# Side-chain edits in a nanobody against a Methanospirillum DUF5659 protein

The site on this DUF5659 domain-containing protein from Methanospirillum posed a mixed chemical problem. Strands bearing methionine, leucine, isoleucine and tyrosine lay beside acidic loops, so a nanobody had to cover nonpolar surface without stranding carboxylates, which are costly to bury unpaired. Nothing was measured in a laboratory: all structures were modelled, and every effect was judged from the predicted interface.

Target sequence: MNILKRKRTSKCTSGALVHEYTLSEPVDMSFIGLLGSFGSVEKKVMGDLVMFTFQKDEWFTLKGMSDDPIFYTTCQKSDSKAAEEFIDNLLTTYNNQQQEDGSGV

Starting nanobody: DVQLQASGGGSVQAGGSLRLSCVASQNISDFYSMGWYRQVPGSQRERVALIASGLPYYAGSVEGRFTISRDNAKNSIYLQMNNLKPEDSAVYYCRAFNSNLYWGQGTQVTVSS

A model of the two together, with the target as the first chain:
């Protein structure tokens, strides 16, 4: 799973910035499960789909849907670098777990 | 309190075309994304097409045949479905996403050989 595009949206919430992340593959339940080891995850099951909201402390929110190749982040402008570093670490961790079956690449 | 009204379903022979419409009760620019999903009885609901702030996304099975579009002035999204196949037969649902997830009622598409 790689970031194909990051775009600041026109949406703002009390001075917080919202970014749209386009991914190389859909969000799966393994990704949503991994978020739970970094912070709190609230899930809402809607048939076969899961809406999730991840909170890291009080400074960072990540929202999305299972099977969507997009998620959205919310943080203050001053936290933008920390948010990018967190997302990079999250994706690295996810990618390493997906390679545990011995494919090697 | 968002309402989504889907329409445009029907019966068509294979190779035919249909255009689905979804009208929202509020400005669609207020959503992060909107899209079309479909479901056959006994199967999971699957993403057909998704439109956000950038380029649209399509399921591989419909790419090149289906086109999602947005008309902000009419608070609507559309799905142009060309070269329809029997495997495209399903109930099609409109979805909108912001802080919440909203679904329209389904519209039936039936493609006969």
């Amino acid at each position: 799973m790689n970031i194909l595009k990051r775009k600041r949206t026109s949406k703002c919430t009390s001075g917080a910035l919202v970014h749209e992340y386009t991914l190389s593959e859909p969000v799966d339940m393994s990704f949503i499960g991994l978020l739970g080891s970094f912070g709190s995850v609230e899930k809402k099951v809607m048939g076969d789909l899961v809406m999730f909201t991840f909170q890291k402390d009080e400074w960072f929110t990540l929202k999305g849907m299972s099977d969507d190749p997009i998620f959205y982040t919310t943080c203050q402008k001053s936290d933008s670098k920390a948010a990018e570093e967190f997302i990079d670490n999250l994706l690295t961790t996810y990618n390493n777990q997906q390679q545990e079956d011995g494919s090697g690449v | 309190d968002v309402q989504l009204q889907a329409s445009g379903g029907g019966s068509v022979q294979a190779g035919g075309s249909l255009r689905l419409s979804c009208v929202a009760s509020q400005n669609i620019s207020d959503f992060y994304s909107m899209g079309w999903y479909r479901q056959v009885p006994g199967s999971q609901r699957e993403r057909v097409a998704l439109i956000a702030s950038g380029l649209p996304y399509y399921a591989g099975s419909v790419e090149g045949r289906f086109t999602i579009s947005r008309d902000n002035a009419k608070n609507s999204i559309y799905l142009q479905m060309n070269n329809l196949k029997p495997e495209d037969s399903a109930v099609y649902y409109c979805r909108a996403f912001n802080s919440n997830l909203y679904w329209g009622q389904g519209t039936q598409v039936t493609v006969s050989s």

Numbering ran sequentially along each chain and followed no antibody scheme. Each mutant was made from, and compared with, the best design up to that point, called the parent.

## D30E

D30E in CDR1 was predicted to be neutral, and the starting design remained the parent. Both acids only grazed target K11, so the extra methylene added no evident interaction.

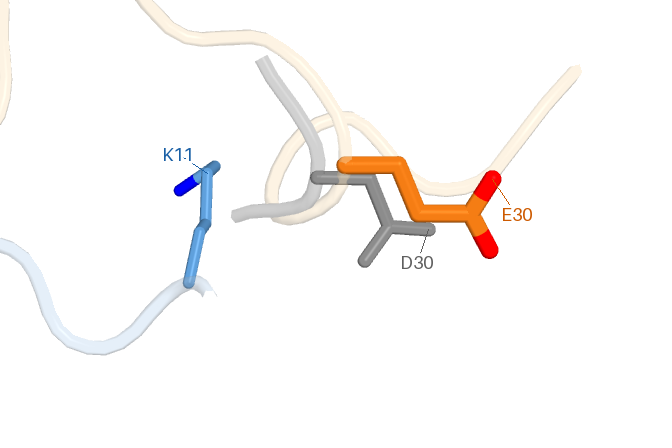
D30E near target K11, with the old side chain in gray, the new one in orange and target residues in blue. In every panel, a dashed line is a polar contact in that particular model; the description keeps to bonds found in a majority of the models.

## R95K

R95K in CDR3 was computed to be strongly favorable and became the parent. Lysine kept arginine's salt bridge to target D68, but the pose shifted. Binder S33 replaced binder Y37 as a hydrogen-bond partner of D68, while binder Y32 gained packing against target E20 and I70. Backbone hydrogen bonds from CDR1 to target K11 and Y72 were lost. The smaller cation may have let the nanobody settle better around the same charge pair.

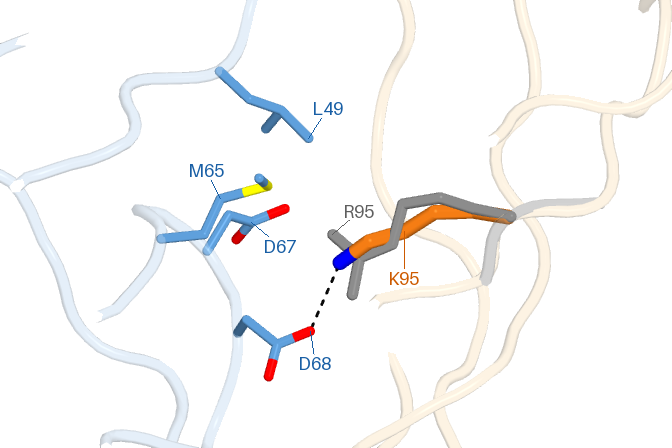
R95K with target L49, M65, D67 and D68, the old binder laid onto the new pose.

## F97Y

The CDR3 edit F97Y was predicted to destabilize the complex. Tyrosine still lay against target M65 and D68 but lost G64, and binder Y32 and L55 lost packing as well. The added hydroxyl gained no hydrogen bond and probably fitted poorly in this close-packed spot.

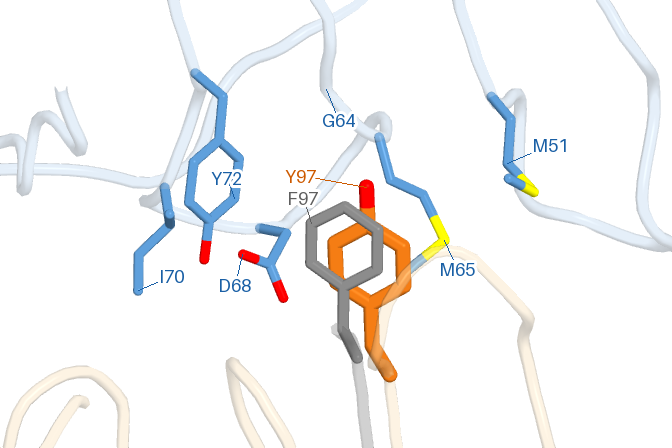
F97Y among target M51, G64, M65, D68, I70 and Y72.

## Y57V

Y57V in CDR2 was predicted to be severely damaging. Tyrosine had hydrogen-bonded to the backbone of target L23 and rested against S24 and P69. The mutant could not be placed reliably on the target, plausibly because valine had neither the reach nor the hydroxyl for these contacts.

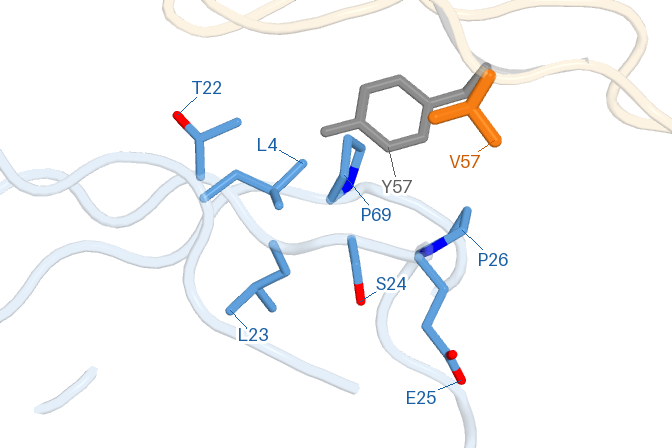
Y57V laid onto the parent's pose, near target T22, L23, S24 and P69.

## Y32S

Y32S in CDR1 was predicted to be advantageous and was carried forward. The ring had packed against target E20, I70 and Y72, whereas serine hydrogen-bonded to E20 and Y72 while still touching I70. Binder Y37, A52 and F97 gained packing, although binder S53 lost its bond to E20 and L101 left target M46. A small hydroxyl side chain apparently satisfied the polar groups here and left room for its neighbors to approach.

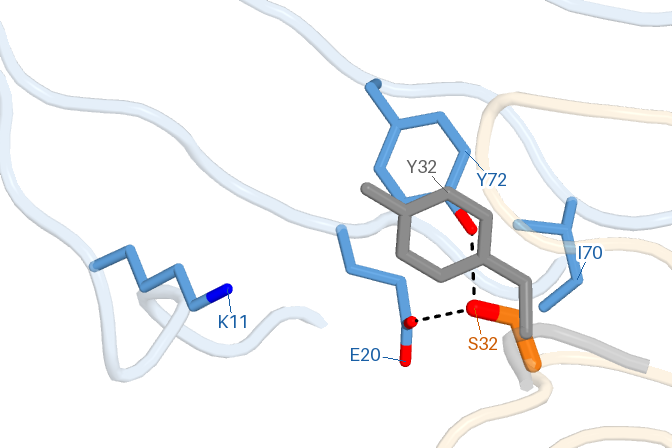
Y32S with target K11, E20, I70 and Y72.

## L101Q

In CDR3, L101Q was computed to be highly unfavorable. Leucine had contacted target L49 and M65, and glutamine contacted M46 and M65 instead. Its amide found no hydrogen-bond partner among these nonpolar residues, so it probably shed water without compensation.

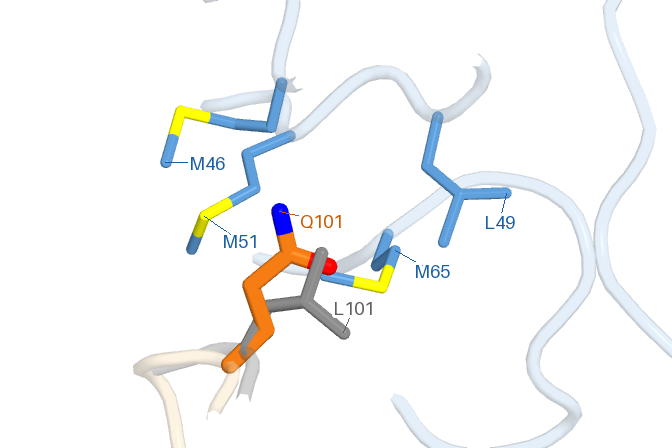
L101Q beside target M46, L49, M51 and M65.

## S32T

S32T was predicted to destabilize the complex. Threonine kept the contacts with target I70 and Y72 but lost the hydrogen bond to E20, which passed to binder S53. Binder F97 also came away from I70 and Y72, suggesting that even an added methyl group disturbed the local fit.

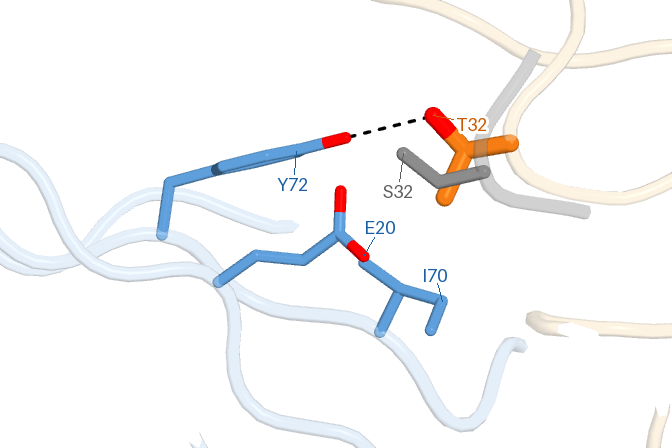
S32T with target E20, I70 and Y72.

## A52W

A52W in CDR2 was predicted to destabilize the complex greatly. Alanine had sat against target P69 and I70, and with tryptophan no dependable binding arrangement emerged. The indole was probably too large for the space.

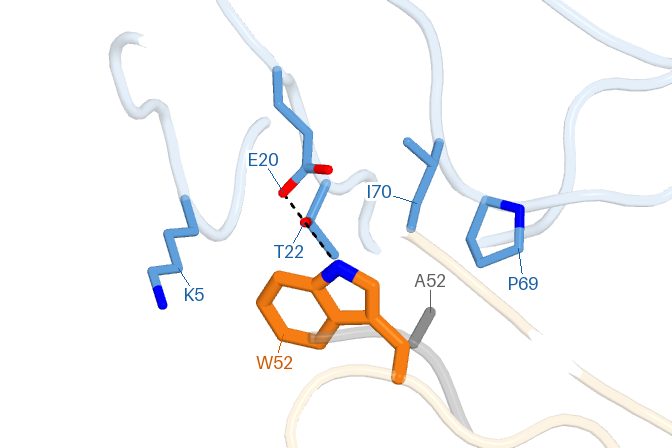
A52W near target K5, E20, T22, P69 and I70.

## L55F

L55F, also in CDR2, was computed to be favorable and gave the new parent. Leucine had touched target L4 and K5, and phenylalanine touched only L4. Binder A52 also lost target P69, and binder S53 lost a backbone hydrogen bond to K5. The ring may have covered L4 better, but the contacts alone did not explain the gain.

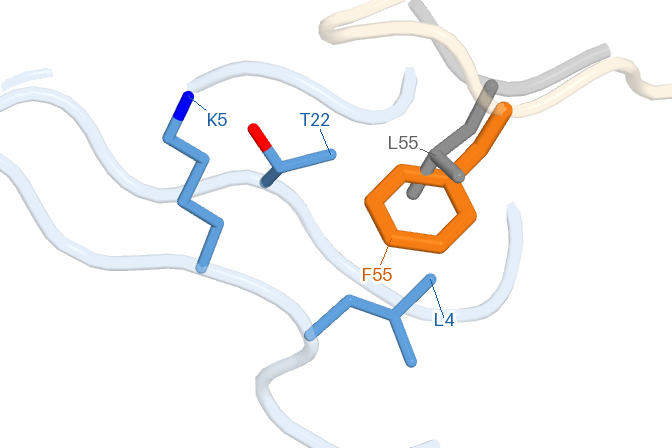
L55F beside target L4, K5 and T22.

## L101F

L101F was predicted to be damaging. Phenylalanine met target M46, L49 and M65, just as leucine did in this parent, and binder A52, S53 and F55 even gained contacts. These changes offered no clear cause, though a rigid, flat ring may have matched the patch less well than a branched chain.

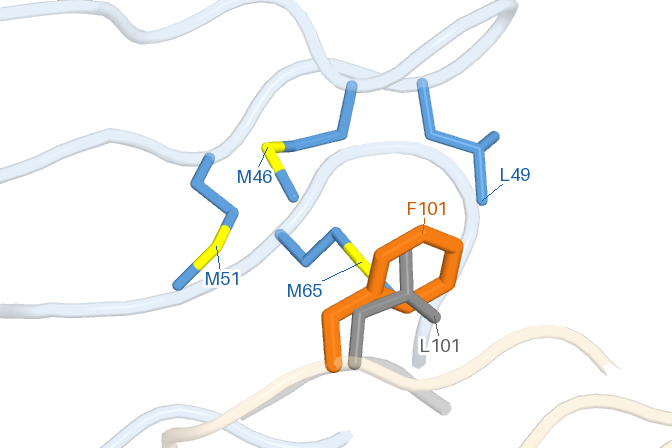
L101F beside target M46, L49, M51 and M65.

## K95Y

K95Y was computed to be unfavorable. The salt bridge to target D68 gave way to a neutral hydrogen bond and packing against L49 and D68, while binder Y37 lost its packing on target D67. A phenol was probably a poorer partner for this acidic loop than a compact cation.

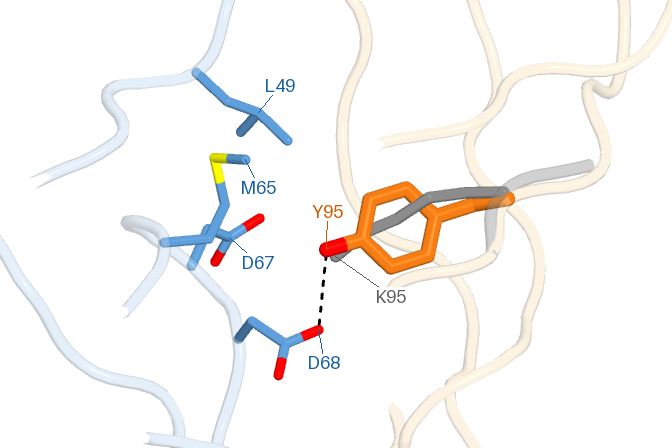
K95Y with target L49, M65, D67 and D68.

## S53L

The CDR2 edit S53L was predicted to destabilize the complex. Serine had both touched and hydrogen-bonded to target T22. Leucine packed against T22 and K5, but the extra contact apparently did not repay the lost hydrogen bond.

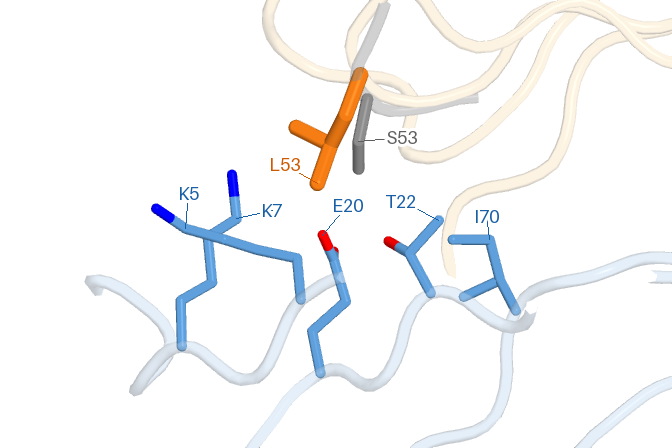
S53L among target K5, K7, E20, T22 and I70.

## S32F

S32F was predicted to be very damaging. Phenylalanine packed against target Y72 and made a backbone hydrogen bond to it, but gave up serine's contacts with E20 and I70. Binder L50, A52 and S53 found new contacts, while the links from binder Y37, R45 and S53 to target D67, D48 and T22, respectively, were lost. The bulky ring seemed to unsettle the interface well beyond CDR1.

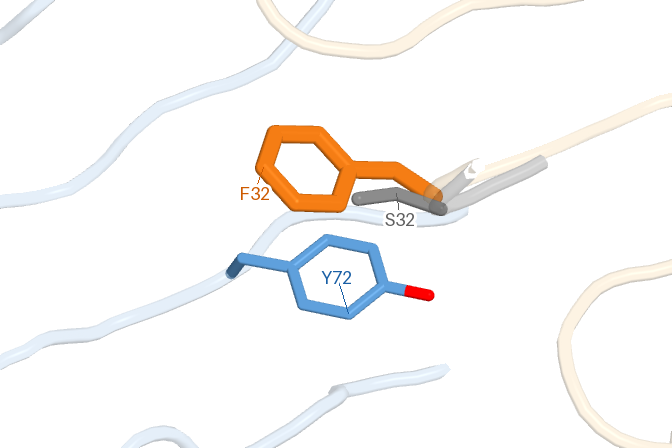
S32F with target Y72, the old binder laid onto the new pose.

## S32Y

Restoring the original tyrosine, S32Y, was computed to be strongly unfavorable. The ring only packed against target Y72, without serine's hydrogen bonds, and the same links to target D67, D48 and T22 disappeared as with phenylalanine. A hydroxyl on a large side chain thus appeared to be no substitute for serine.

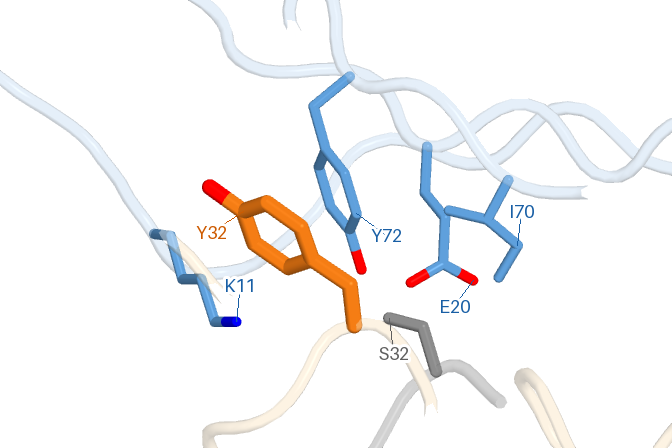
S32Y with target K11, E20, I70 and Y72.

## L101R

L101R was predicted to destabilize the complex. Arginine kept target M46 and M65 and added a hydrogen bond to the M46 backbone, but lost L49, and binder Y37 lost its packing on target D67. Its aliphatic stem and hydrogen bond may explain why it fared less badly than glutamine, although the patch offered no countercharge.

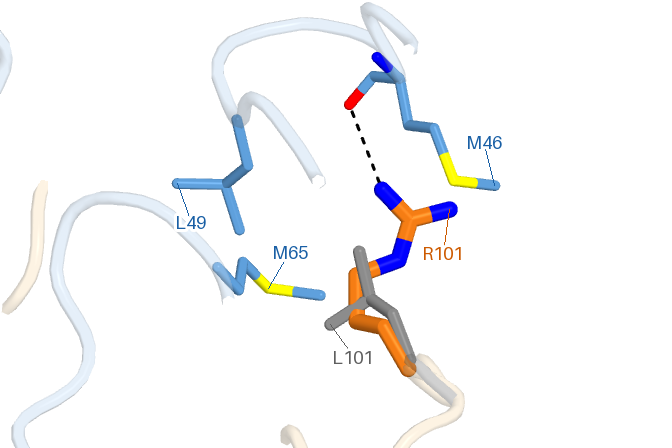
L101R beside target M46, L49 and M65.

## N100M

N100M in CDR3 was predicted to be tolerated, without benefit, and was not kept. Asparagine and methionine each only brushed target M51, so a more hydrophobic side chain had little to act on.

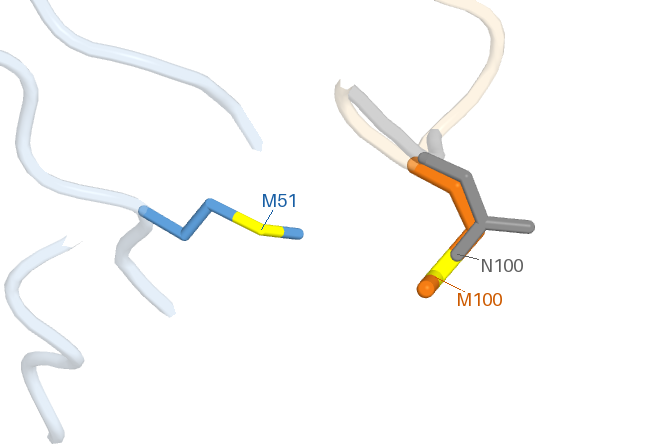
N100M near target M51.

## F97M

F97M was computed to be highly unfavorable. In this parent, phenylalanine spanned target G64, M65, D68, I70 and Y72, whereas methionine reached only M65 and D68. Binder Y37 and S99 lost packing too, while R45 and F55 gained some. Together with F97Y, this suggested that the site preferred a broad ring with no polar substituent.

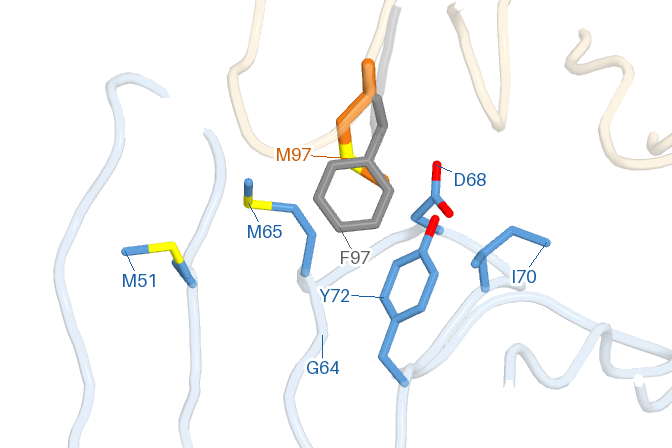
F97M among target M51, G64, M65, D68, I70 and Y72.

## S99F

S99F in CDR3 was computed to be neutral, leaving the parent unchanged. Both residues packed against target Y72. The backbone hydrogen bond moved from Y72 to target K63, and binder N98 bonded to Y72 instead, so the exchanges apparently balanced.

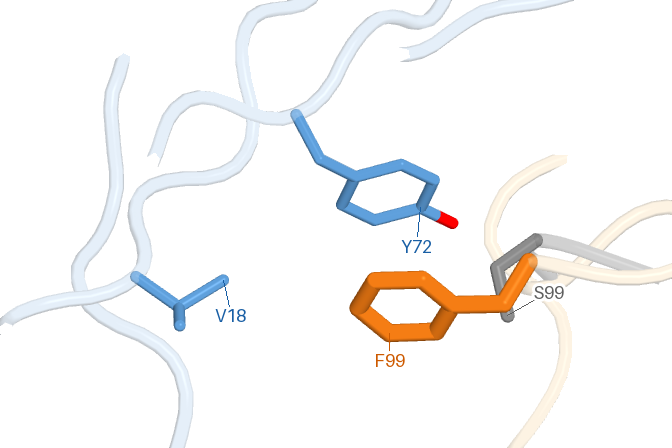
S99F near target V18 and Y72.

## The final design and the target's preferences

The best design was Y32S/L55F/R95K. Its interface was modelled with confidence, and it was predicted to be far more favorable than the start.

Final nanobody: DVQLQASGGGSVQAGGSLRLSCVASQNISDFSSMGWYRQVPGSQRERVALIASGFPYYAGSVEGRFTISRDNAKNSIYLQMNNLKPEDSAVYYCKAFNSNLYWGQGTQVTVSS

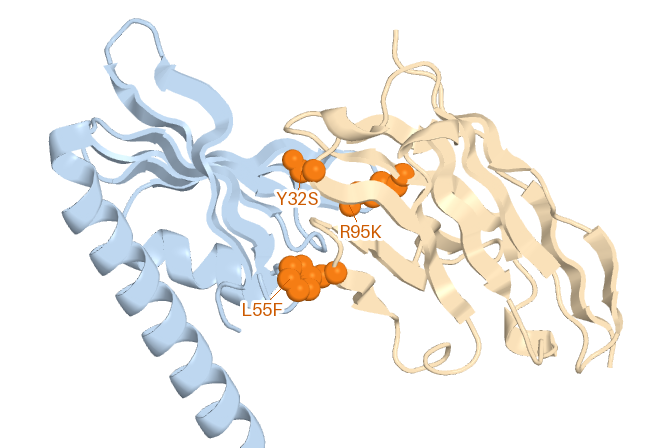
The final complex, with the target in pale blue, the binder in pale orange and side chains that differed from the start as orange spheres.

At the acidic loop, the predictions favored lysine at binder position 95 opposite target D68, supported by binder S33. Framework residues Y37, Q44, R45, R47 and W103 engaged target D48, L49 and D67, but were never varied.

For packing, the predictions favored phenylalanine at binder position 97 across target G64, M65, I70 and Y72, leucine at 101 against target M46, L49 and M65, and phenylalanine at 55 against target L4. Binder Y57 appeared to supply both a ring and a hydroxyl that reached the target L23 backbone.

Small residues were preferred at the remaining key binder positions: serine at 32 to bond with target E20 and Y72, alanine at 52 against target I70, and serine at 53 to bond with target T22. The edits tried at 30, 99 and 100 made little difference. The predictions argued against added bulk at 32, 52 or 53, a short side chain at 57, loss of the charge at 95, a hydroxylated ring or flexible chain at 97, and polar or aromatic replacements at 101.